# Antibody Fv variants against a Flavobacteriales DUF4440 domain-containing protein

Target sequence: MQKPTMQVWTDAWKKADPEVFKNVYAENGLIFPPNKPVVVGKENILDFMKGGLGKVDVFFEADSLELSENLAFEYGVFKDVEAESGKVMGEGKYSVTWILENSVWKILCHSWEMPVKL

Starting Fv, numbered sequentially along each chain: VH: EVQLVQSGAEVKKPGSSVKVSCKASGGTVRKYGVSWVRQAPGQGLEWMGGISFVTGDANYAQKFQGRVTITADESTSTAYMELSSLRSEDTAVYYCARVRQLEGLLESWGQGTLVTVSS VL: NFMLTQPHSVSESPGKTVTISCTRSSGSIDSNYVYWYQQRPGSAPTTVIYRNDKLASGVPDRFSGSIDSSSNSASLTISGLKTEDEADYYCQSADFPFKNIVFGGGTKLTVL

All structures here were modeled, and the binding effects estimated from them have not been tested by experiment.

## CDR-L3 and the surface around target F59

The first variant carried light-chain F96Y and left predicted binding essentially unchanged. In CDR-L3, the phenylalanine had rested against target F59 and K79, whereas the tyrosine lay against target V81 and V88. Salt bridges from heavy-chain R30 to target E66 and from heavy-chain E103 to target K79 were lost. Either aromatic ring apparently found a nonpolar surface to cover, and the starting design remained the current lead.

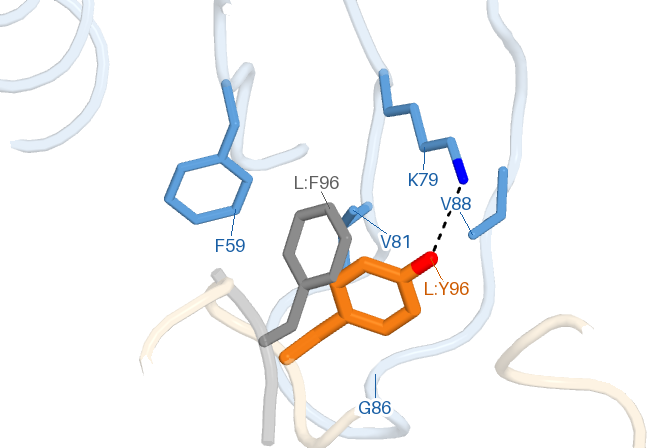
Light-chain F96Y, with the old side chain in gray, the new one in orange, and target F59, K79, V81, G86 and V88 in blue. Only one of the repeated predictions is pictured each time, with dashes for its possible hydrogen bonds; the discussion ignores those that don't recur across predictions.

When light-chain F96Y was combined with heavy-chain K31R and Q101A, computed binding went down. In the current lead, heavy-chain K31 in CDR-H1 touched target D63, and the backbone of heavy-chain Q101 in CDR-H3 hydrogen-bonded to target E61. The variant could not be placed reliably on the target, so its contacts were unknown. Because the tyrosine alone had been neutral, the loss probably involved one or both heavy-chain edits.

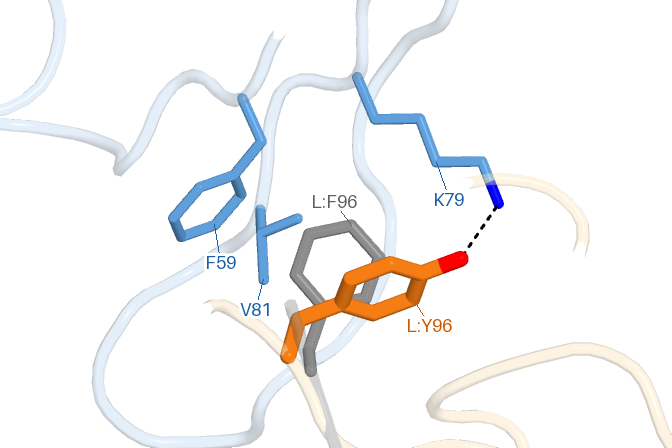
Light-chain F96Y beside target F59, K79 and V81.

Light-chain P97R improved predicted binding. The CDR-L3 proline had contacted only target F59. Arginine kept that contact, reached target G86 and hydrogen-bonded to the backbone of target A83, while light-chain S31 gained a backbone hydrogen bond with target V88. Heavy-chain E103 lost both its salt bridge to target K79 and its proximity to the like-charged target E91, and light-chain R51 lost its salt bridge to that glutamate. A long hydrogen-bond donor plausibly suited the target loop's backbone, although removing the rigid proline may also have helped. This variant became the current lead.

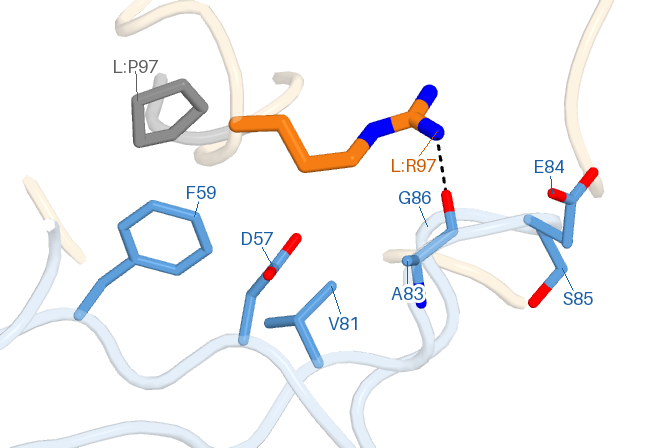
Light-chain P97R with target F59, V81 and the loop from A83 to G86.

## CDR-L1 and the target loop around G86

Heavy-chain D57E came together with light-chain S31T and A94I, and computed binding went up. In CDR-H2, the aspartate had made no lasting contact, but the longer glutamate hydrogen-bonded to target T5. In CDR-L1, the serine had touched target K87 and bonded to the backbone of target V88, whereas threonine packed against target G86 and K87. Light-chain position 94, in CDR-L3, had no stable contact before or after.

Nearby, light-chain N32 gained a hydrogen bond to the backbone of target G86, light-chain F96 reached target V81, and light-chain R97 traded its bond to target A83 for contact with target S85. Heavy-chain R100 lost a salt bridge to target E61. The added reach and a closer fit around the loop may both have contributed, but no edit was tested alone. All three were carried forward in the current lead.

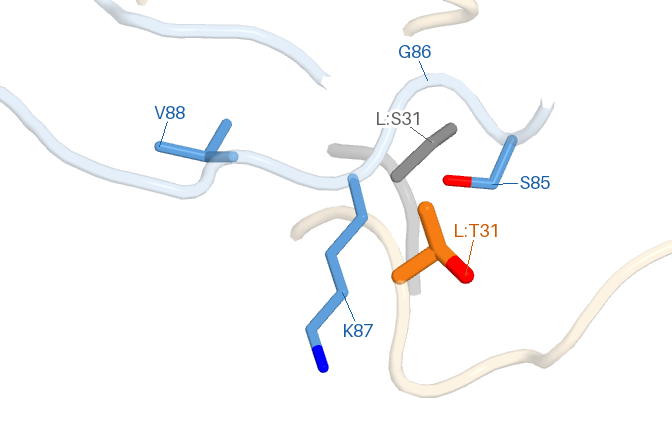
Light-chain S31T next to target S85, G86, K87 and V88.

Predicted binding was about the same with heavy-chain K31R plus light-chain T31N and R97G. Heavy-chain K31 had contacted target D63 and hydrogen-bonded to target Y75, while the arginine only grazed D63. The asparagine kept contact with target K87 and bonded to the backbone of target S85. Glycine gave up the packing against target S85 and G86 and merely brushed target F59, and heavy-chain E103 regained its salt bridge to target K79. Gains may have offset losses, and light-chain R97 was evidently dispensable in this combination. The current lead was retained.

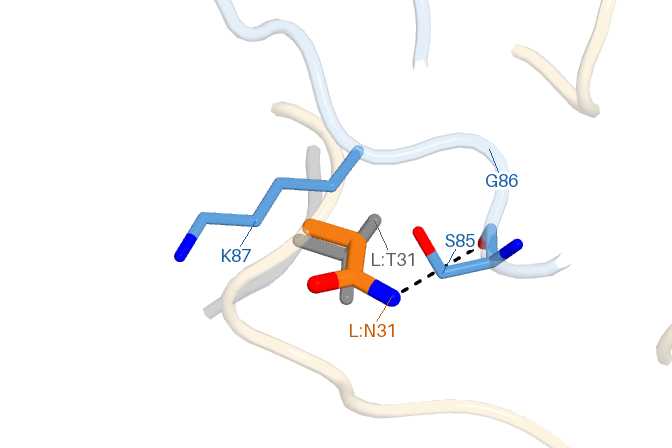
Light-chain T31N alongside target S85, G86 and K87.

## Nonpolar contacts along the target strands

Pairing heavy-chain L102I with light-chain F96D sharply reduced predicted binding. The CDR-H3 leucine had lain across two target strands, touching F59, F60, E61, V77, F78 and K79, with a backbone hydrogen bond to E61. Isoleucine lost target F59 but added a backbone bond to target K79. The light-chain phenylalanine had covered target K79, V81 and V88, whereas aspartate touched only target G86.

Light-chain N32, R97 and K99 also lost contacts with target G86, S85 and F59, respectively, and heavy-chain E103 came near the like-charged target E91. A small charged group was probably a poor substitute for a ring against valines, though this variant did not separate the two edits. Neither was kept.

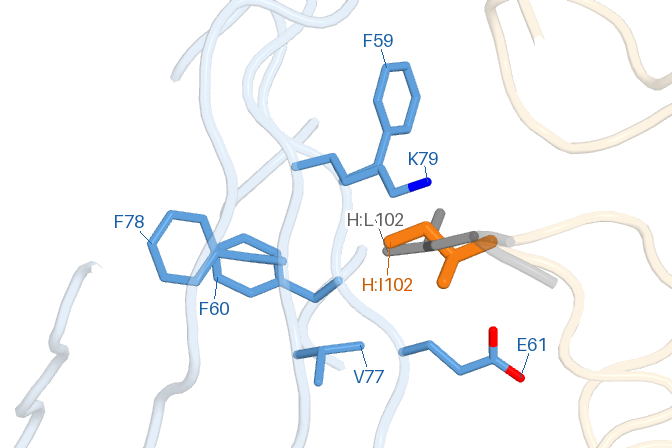
Heavy-chain L102I against target F59 to E61 and V77 to K79.

The combination of heavy-chain V54T with light-chain R97L and K99T was computed to be strongly unfavorable. The CDR-H2 valine had sat against target A62, D63, S64 and L65, while light-chain R97 contacted target S85 and G86 and light-chain K99 rested on target F59. No dependable binding pose emerged, so the loss could not be traced to the more polar threonine in CDR-H2 or to either CDR-L3 edit.

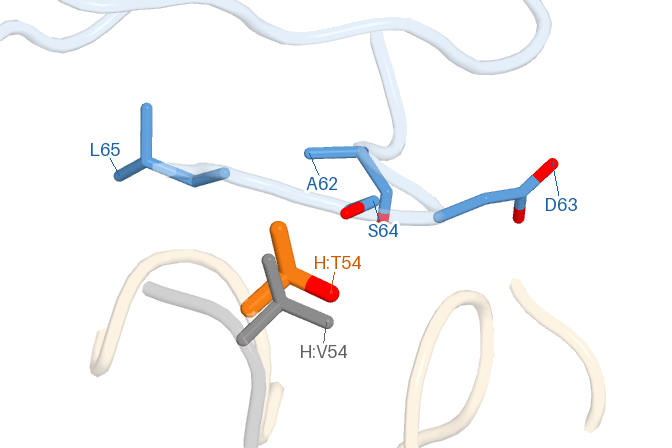
Heavy-chain V54T, with the variant laid onto the current lead's pose, beside target A62, D63, S64 and L65.

On its own, heavy-chain L102F lowered computed binding. Phenylalanine touched the same target residues as leucine and kept the backbone bond to target E61. The only contact lost was the hydrogen bond from light-chain N32 to target G86. The contacts explained little here, but the larger, flat ring may have fitted the strands less well and shifted the antibody slightly. Leucine stayed in the current lead.

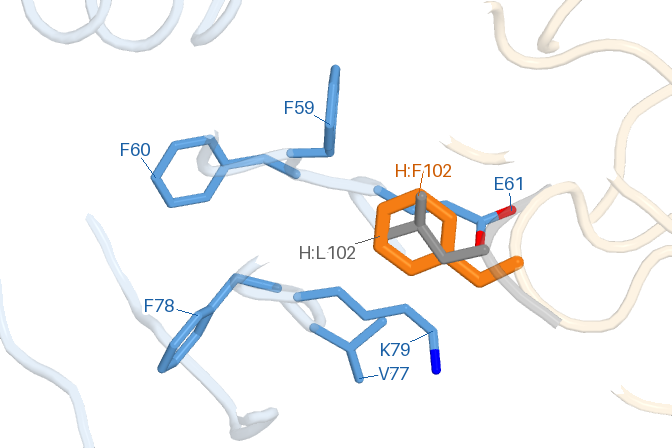
Heavy-chain L102F among target F59, F60, E61, V77, F78 and K79.

With light-chain F96Y, R97G and K99N together, computed binding fell steeply. These CDR-L3 positions had collectively covered target F59, K79, V81, S85, G86 and V88, and the variant's placement was too uncertain to assign new contacts. The tyrosine and glycine had each appeared in a neutral variant, which pointed to either the loss of the lysine or the cumulative cost of changing so much of one loop.

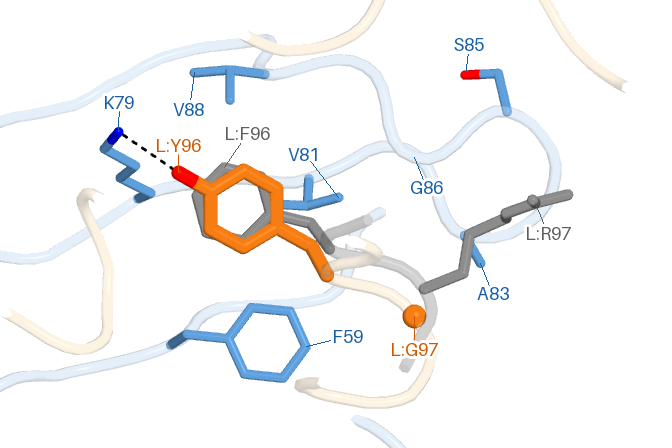
Light-chain F96Y and R97G near target F59, K79, V81, A83, S85, G86 and V88.

Heavy-chain L102A with light-chain R97W also greatly reduced predicted binding, and the modeling settled on no trustworthy arrangement of the complex. Alanine would have removed most of the side chain that spanned the target strands. Tryptophan would have put a bulky ring where arginine had met target S85 and G86. Either could have been costly, and neither was carried forward.

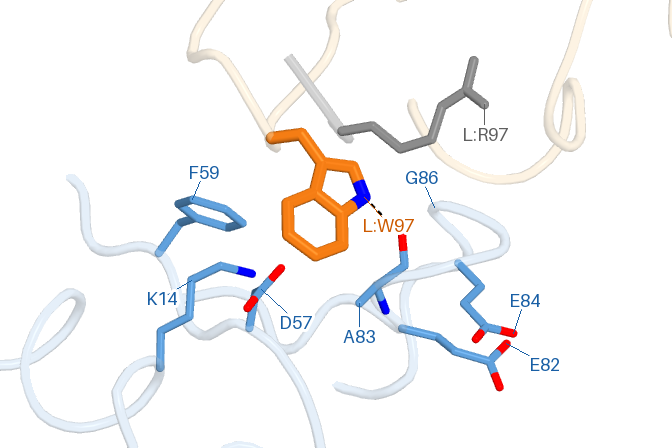
Light-chain R97W with surrounding target residues, including D57, F59, E82, A83, E84 and G86.

A variant bearing heavy-chain K31R and L102W and light-chain R97K was computed to be highly unfavorable. Tryptophan retained target F59, E61 and K79 and hydrogen-bonded to the backbone of target F60, but it lost leucine's packing against target F60, V77 and F78. Heavy-chain R31 touched target D63 without the earlier bond to target Y75. Light-chain K97 left target S85 and G86 and only skimmed A83 and E84. An oversized ring on the strands would agree with the phenylalanine result, although the other edits may have shared the cost.

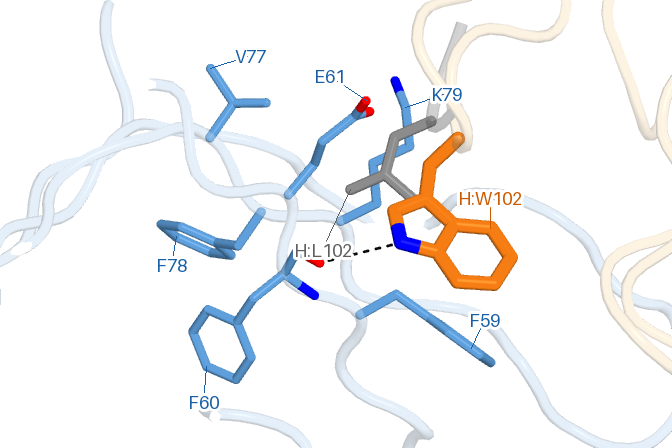
Heavy-chain L102W facing target F59 to E61 and V77 to K79.

## The CDR-H2 and CDR-L1 contacts

Computed binding dropped a long way with heavy-chain T55A and light-chain N32D. The threonine had lightly touched target K3 and A62, and the asparagine had hydrogen-bonded to the backbone of target G86. Neither replacement held a stable contact. Heavy-chain V54 also lost target L65, heavy-chain E57 lost its bond to target T5, and heavy-chain E74 lost a salt bridge to target K3. Aspartate lacks the amide donor of asparagine, which could explain the missing loop bond, but the heavy-chain contacts had loosened too.

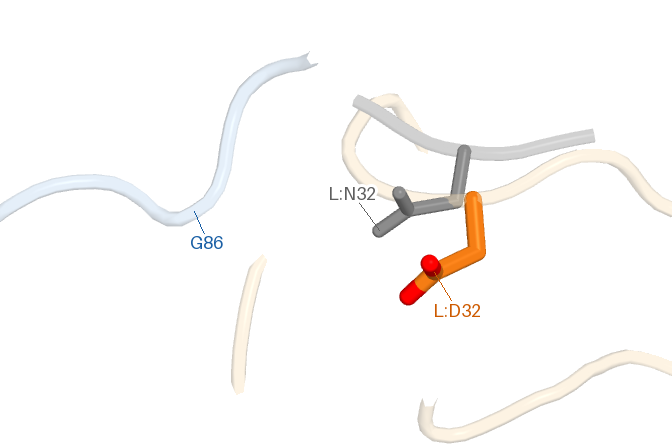
Light-chain N32D beside target G86.

Heavy-chain V54L, made with light-chain T31H and N32H, reduced predicted binding. Of the target stretch from A62 to L65 that valine had covered, leucine kept only A62, while adding a backbone bond to target K3. Both histidines engaged the target loop. Light-chain H31 touched S85 and K87 and made a backbone bond with V88, and light-chain H32 touched G86 and bonded to the S85 backbone.

Light-chain R97 regained its bond to target A83, and light-chain R51 paired with target E91 but approached the like-charged target K79. Heavy-chain E57 lost target T5, and light-chain F96 and K99 lost target V81 and F59, respectively. The new polar contacts apparently did not make up for these losses, and the current lead stood.

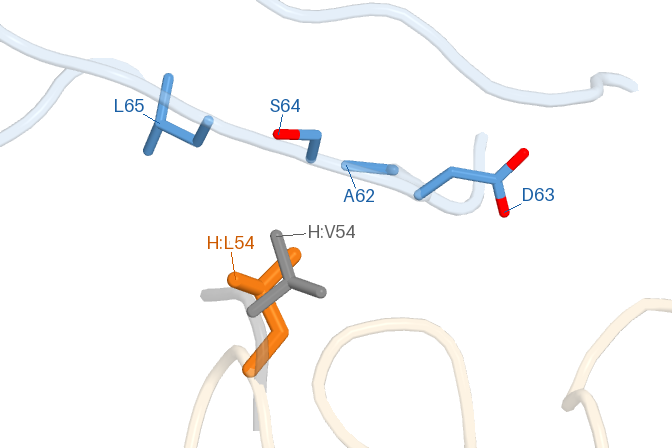
Heavy-chain V54L along target A62, D63, S64 and L65.

## In and around CDR-H3

Tested alone, heavy-chain L102I was computed to be unfavorable. Isoleucine lost leucine's packing against target F59 and F60, although its backbone gained a bond to target K79 and heavy-chain E103 formed a salt bridge to the same lysine. Since the two side chains are equal in size, the result suggested that shape mattered, with branching next to the backbone suiting this site less well.

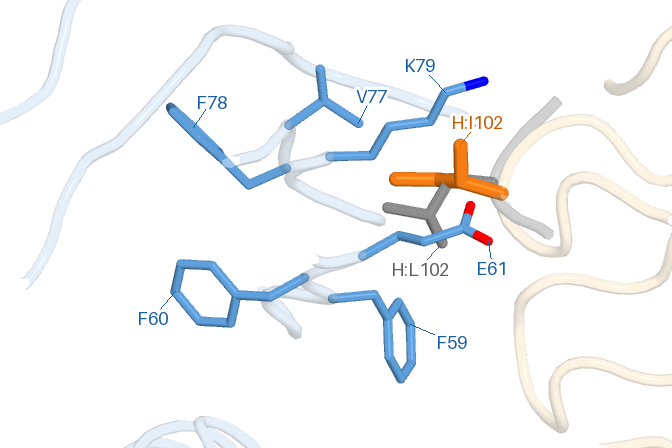
Heavy-chain L102I with target F59, F60, E61, V77, F78 and K79.

Predicted binding was much reduced by heavy-chain E57H and R100N together with light-chain T31Q. Histidine touched target Q7 in place of the glutamate's bond to target T5, and glutamine kept target K87 but not G86. Heavy-chain R100 had formed a salt bridge with target D63, whereas the short, neutral asparagine scarcely reached target E61. Heavy-chain Q101 and L102 lost their backbone bonds to target E61, and heavy-chain V54 lost target D63. Removing the positive charge may have loosened CDR-H3 from this acidic strand, though that edit was not isolated.

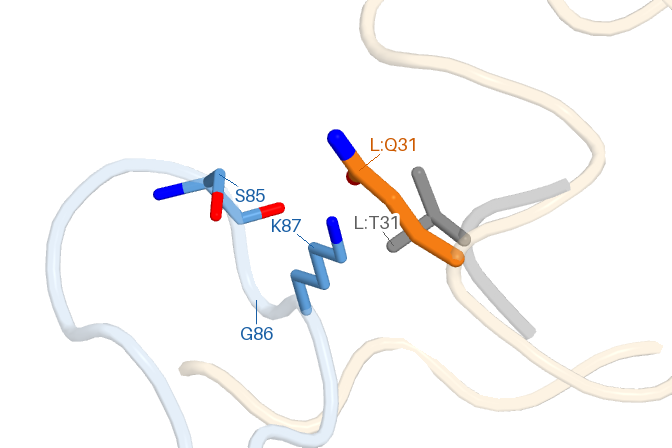
Light-chain T31Q near target S85, G86 and K87.

With heavy-chain V34I and E107D, computed binding went up. Neither position, in CDR-H1 and CDR-H3 respectively, made a lasting target contact before or after. Heavy-chain R100, however, gained packing and a salt bridge with target E61 while keeping target D63. These conservative edits may have adjusted how CDR-H3 was supported, but the contacts did not show how, or which edit mattered. Both were kept in the current lead.

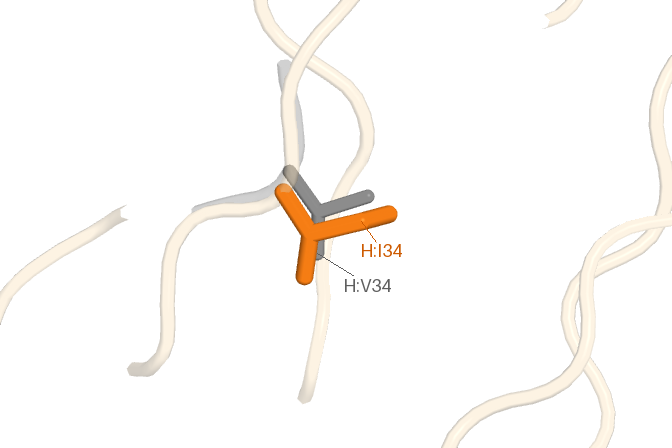
Heavy-chain V34I, with no target residue close enough to be drawn.

## The interface as a whole

That variant was the best overall, with predicted binding greatly improved over the start and a confidently modeled interface. It carried heavy-chain V34I, D57E and E107D and light-chain S31T, A94I and P97R.

Final Fv: VH: EVQLVQSGAEVKKPGSSVKVSCKASGGTVRKYGISWVRQAPGQGLEWMGGISFVTGEANYAQKFQGRVTITADESTSTAYMELSSLRSEDTAVYYCARVRQLEGLLDSWGQGTLVTVSS VL: NFMLTQPHSVSESPGKTVTISCTRSSGSIDTNYVYWYQQRPGSAPTTVIYRNDKLASGVPDRFSGSIDSSSNSASLTISGLKTEDEADYYCQSIDFRFKNIVFGGGTKLTVL

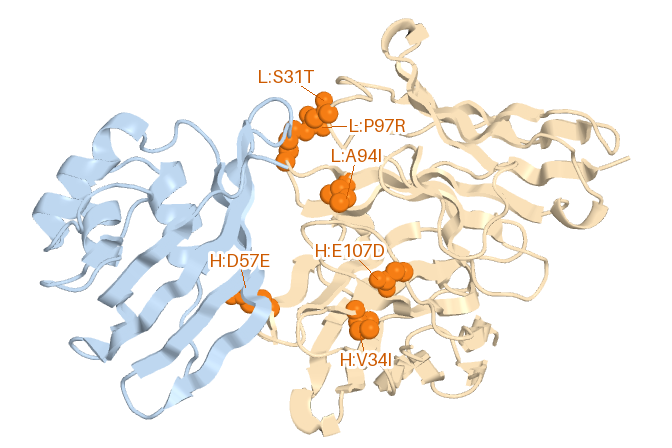
The whole final complex, with the target in pale blue, the binder in pale orange and the side chains that differ from the start as orange spheres.

On the target strands, the predictions favored leucine at heavy-chain 102, packed from target F59 to K79, with the backbone of heavy-chain Q101 and L102 bonded to target E61. The best design also had a positive heavy-chain R100 facing target E61 and D63, a compact nonpolar heavy-chain V54 against target A62 to L65, heavy-chain K31 on target D63, and a heavy-chain E57 long enough to reach target T5.

Around the target loop, the predictions favored an aromatic ring at light-chain 96, a small threonine at light-chain 31 and a hydrogen-bond donor at light-chain 32. Arginine was preferred to proline at light-chain 97, and the long side chain of light-chain K99 covered target F59.

The clearest changes to avoid were isoleucine and phenylalanine at heavy-chain 102, each computed to be unfavorable alone. Combined edits gave less certain evidence against alanine or tryptophan there, acidic residues at light-chain 32 or 96, replacing heavy-chain V54 or R100, and changing several CDR-L3 contacts at once.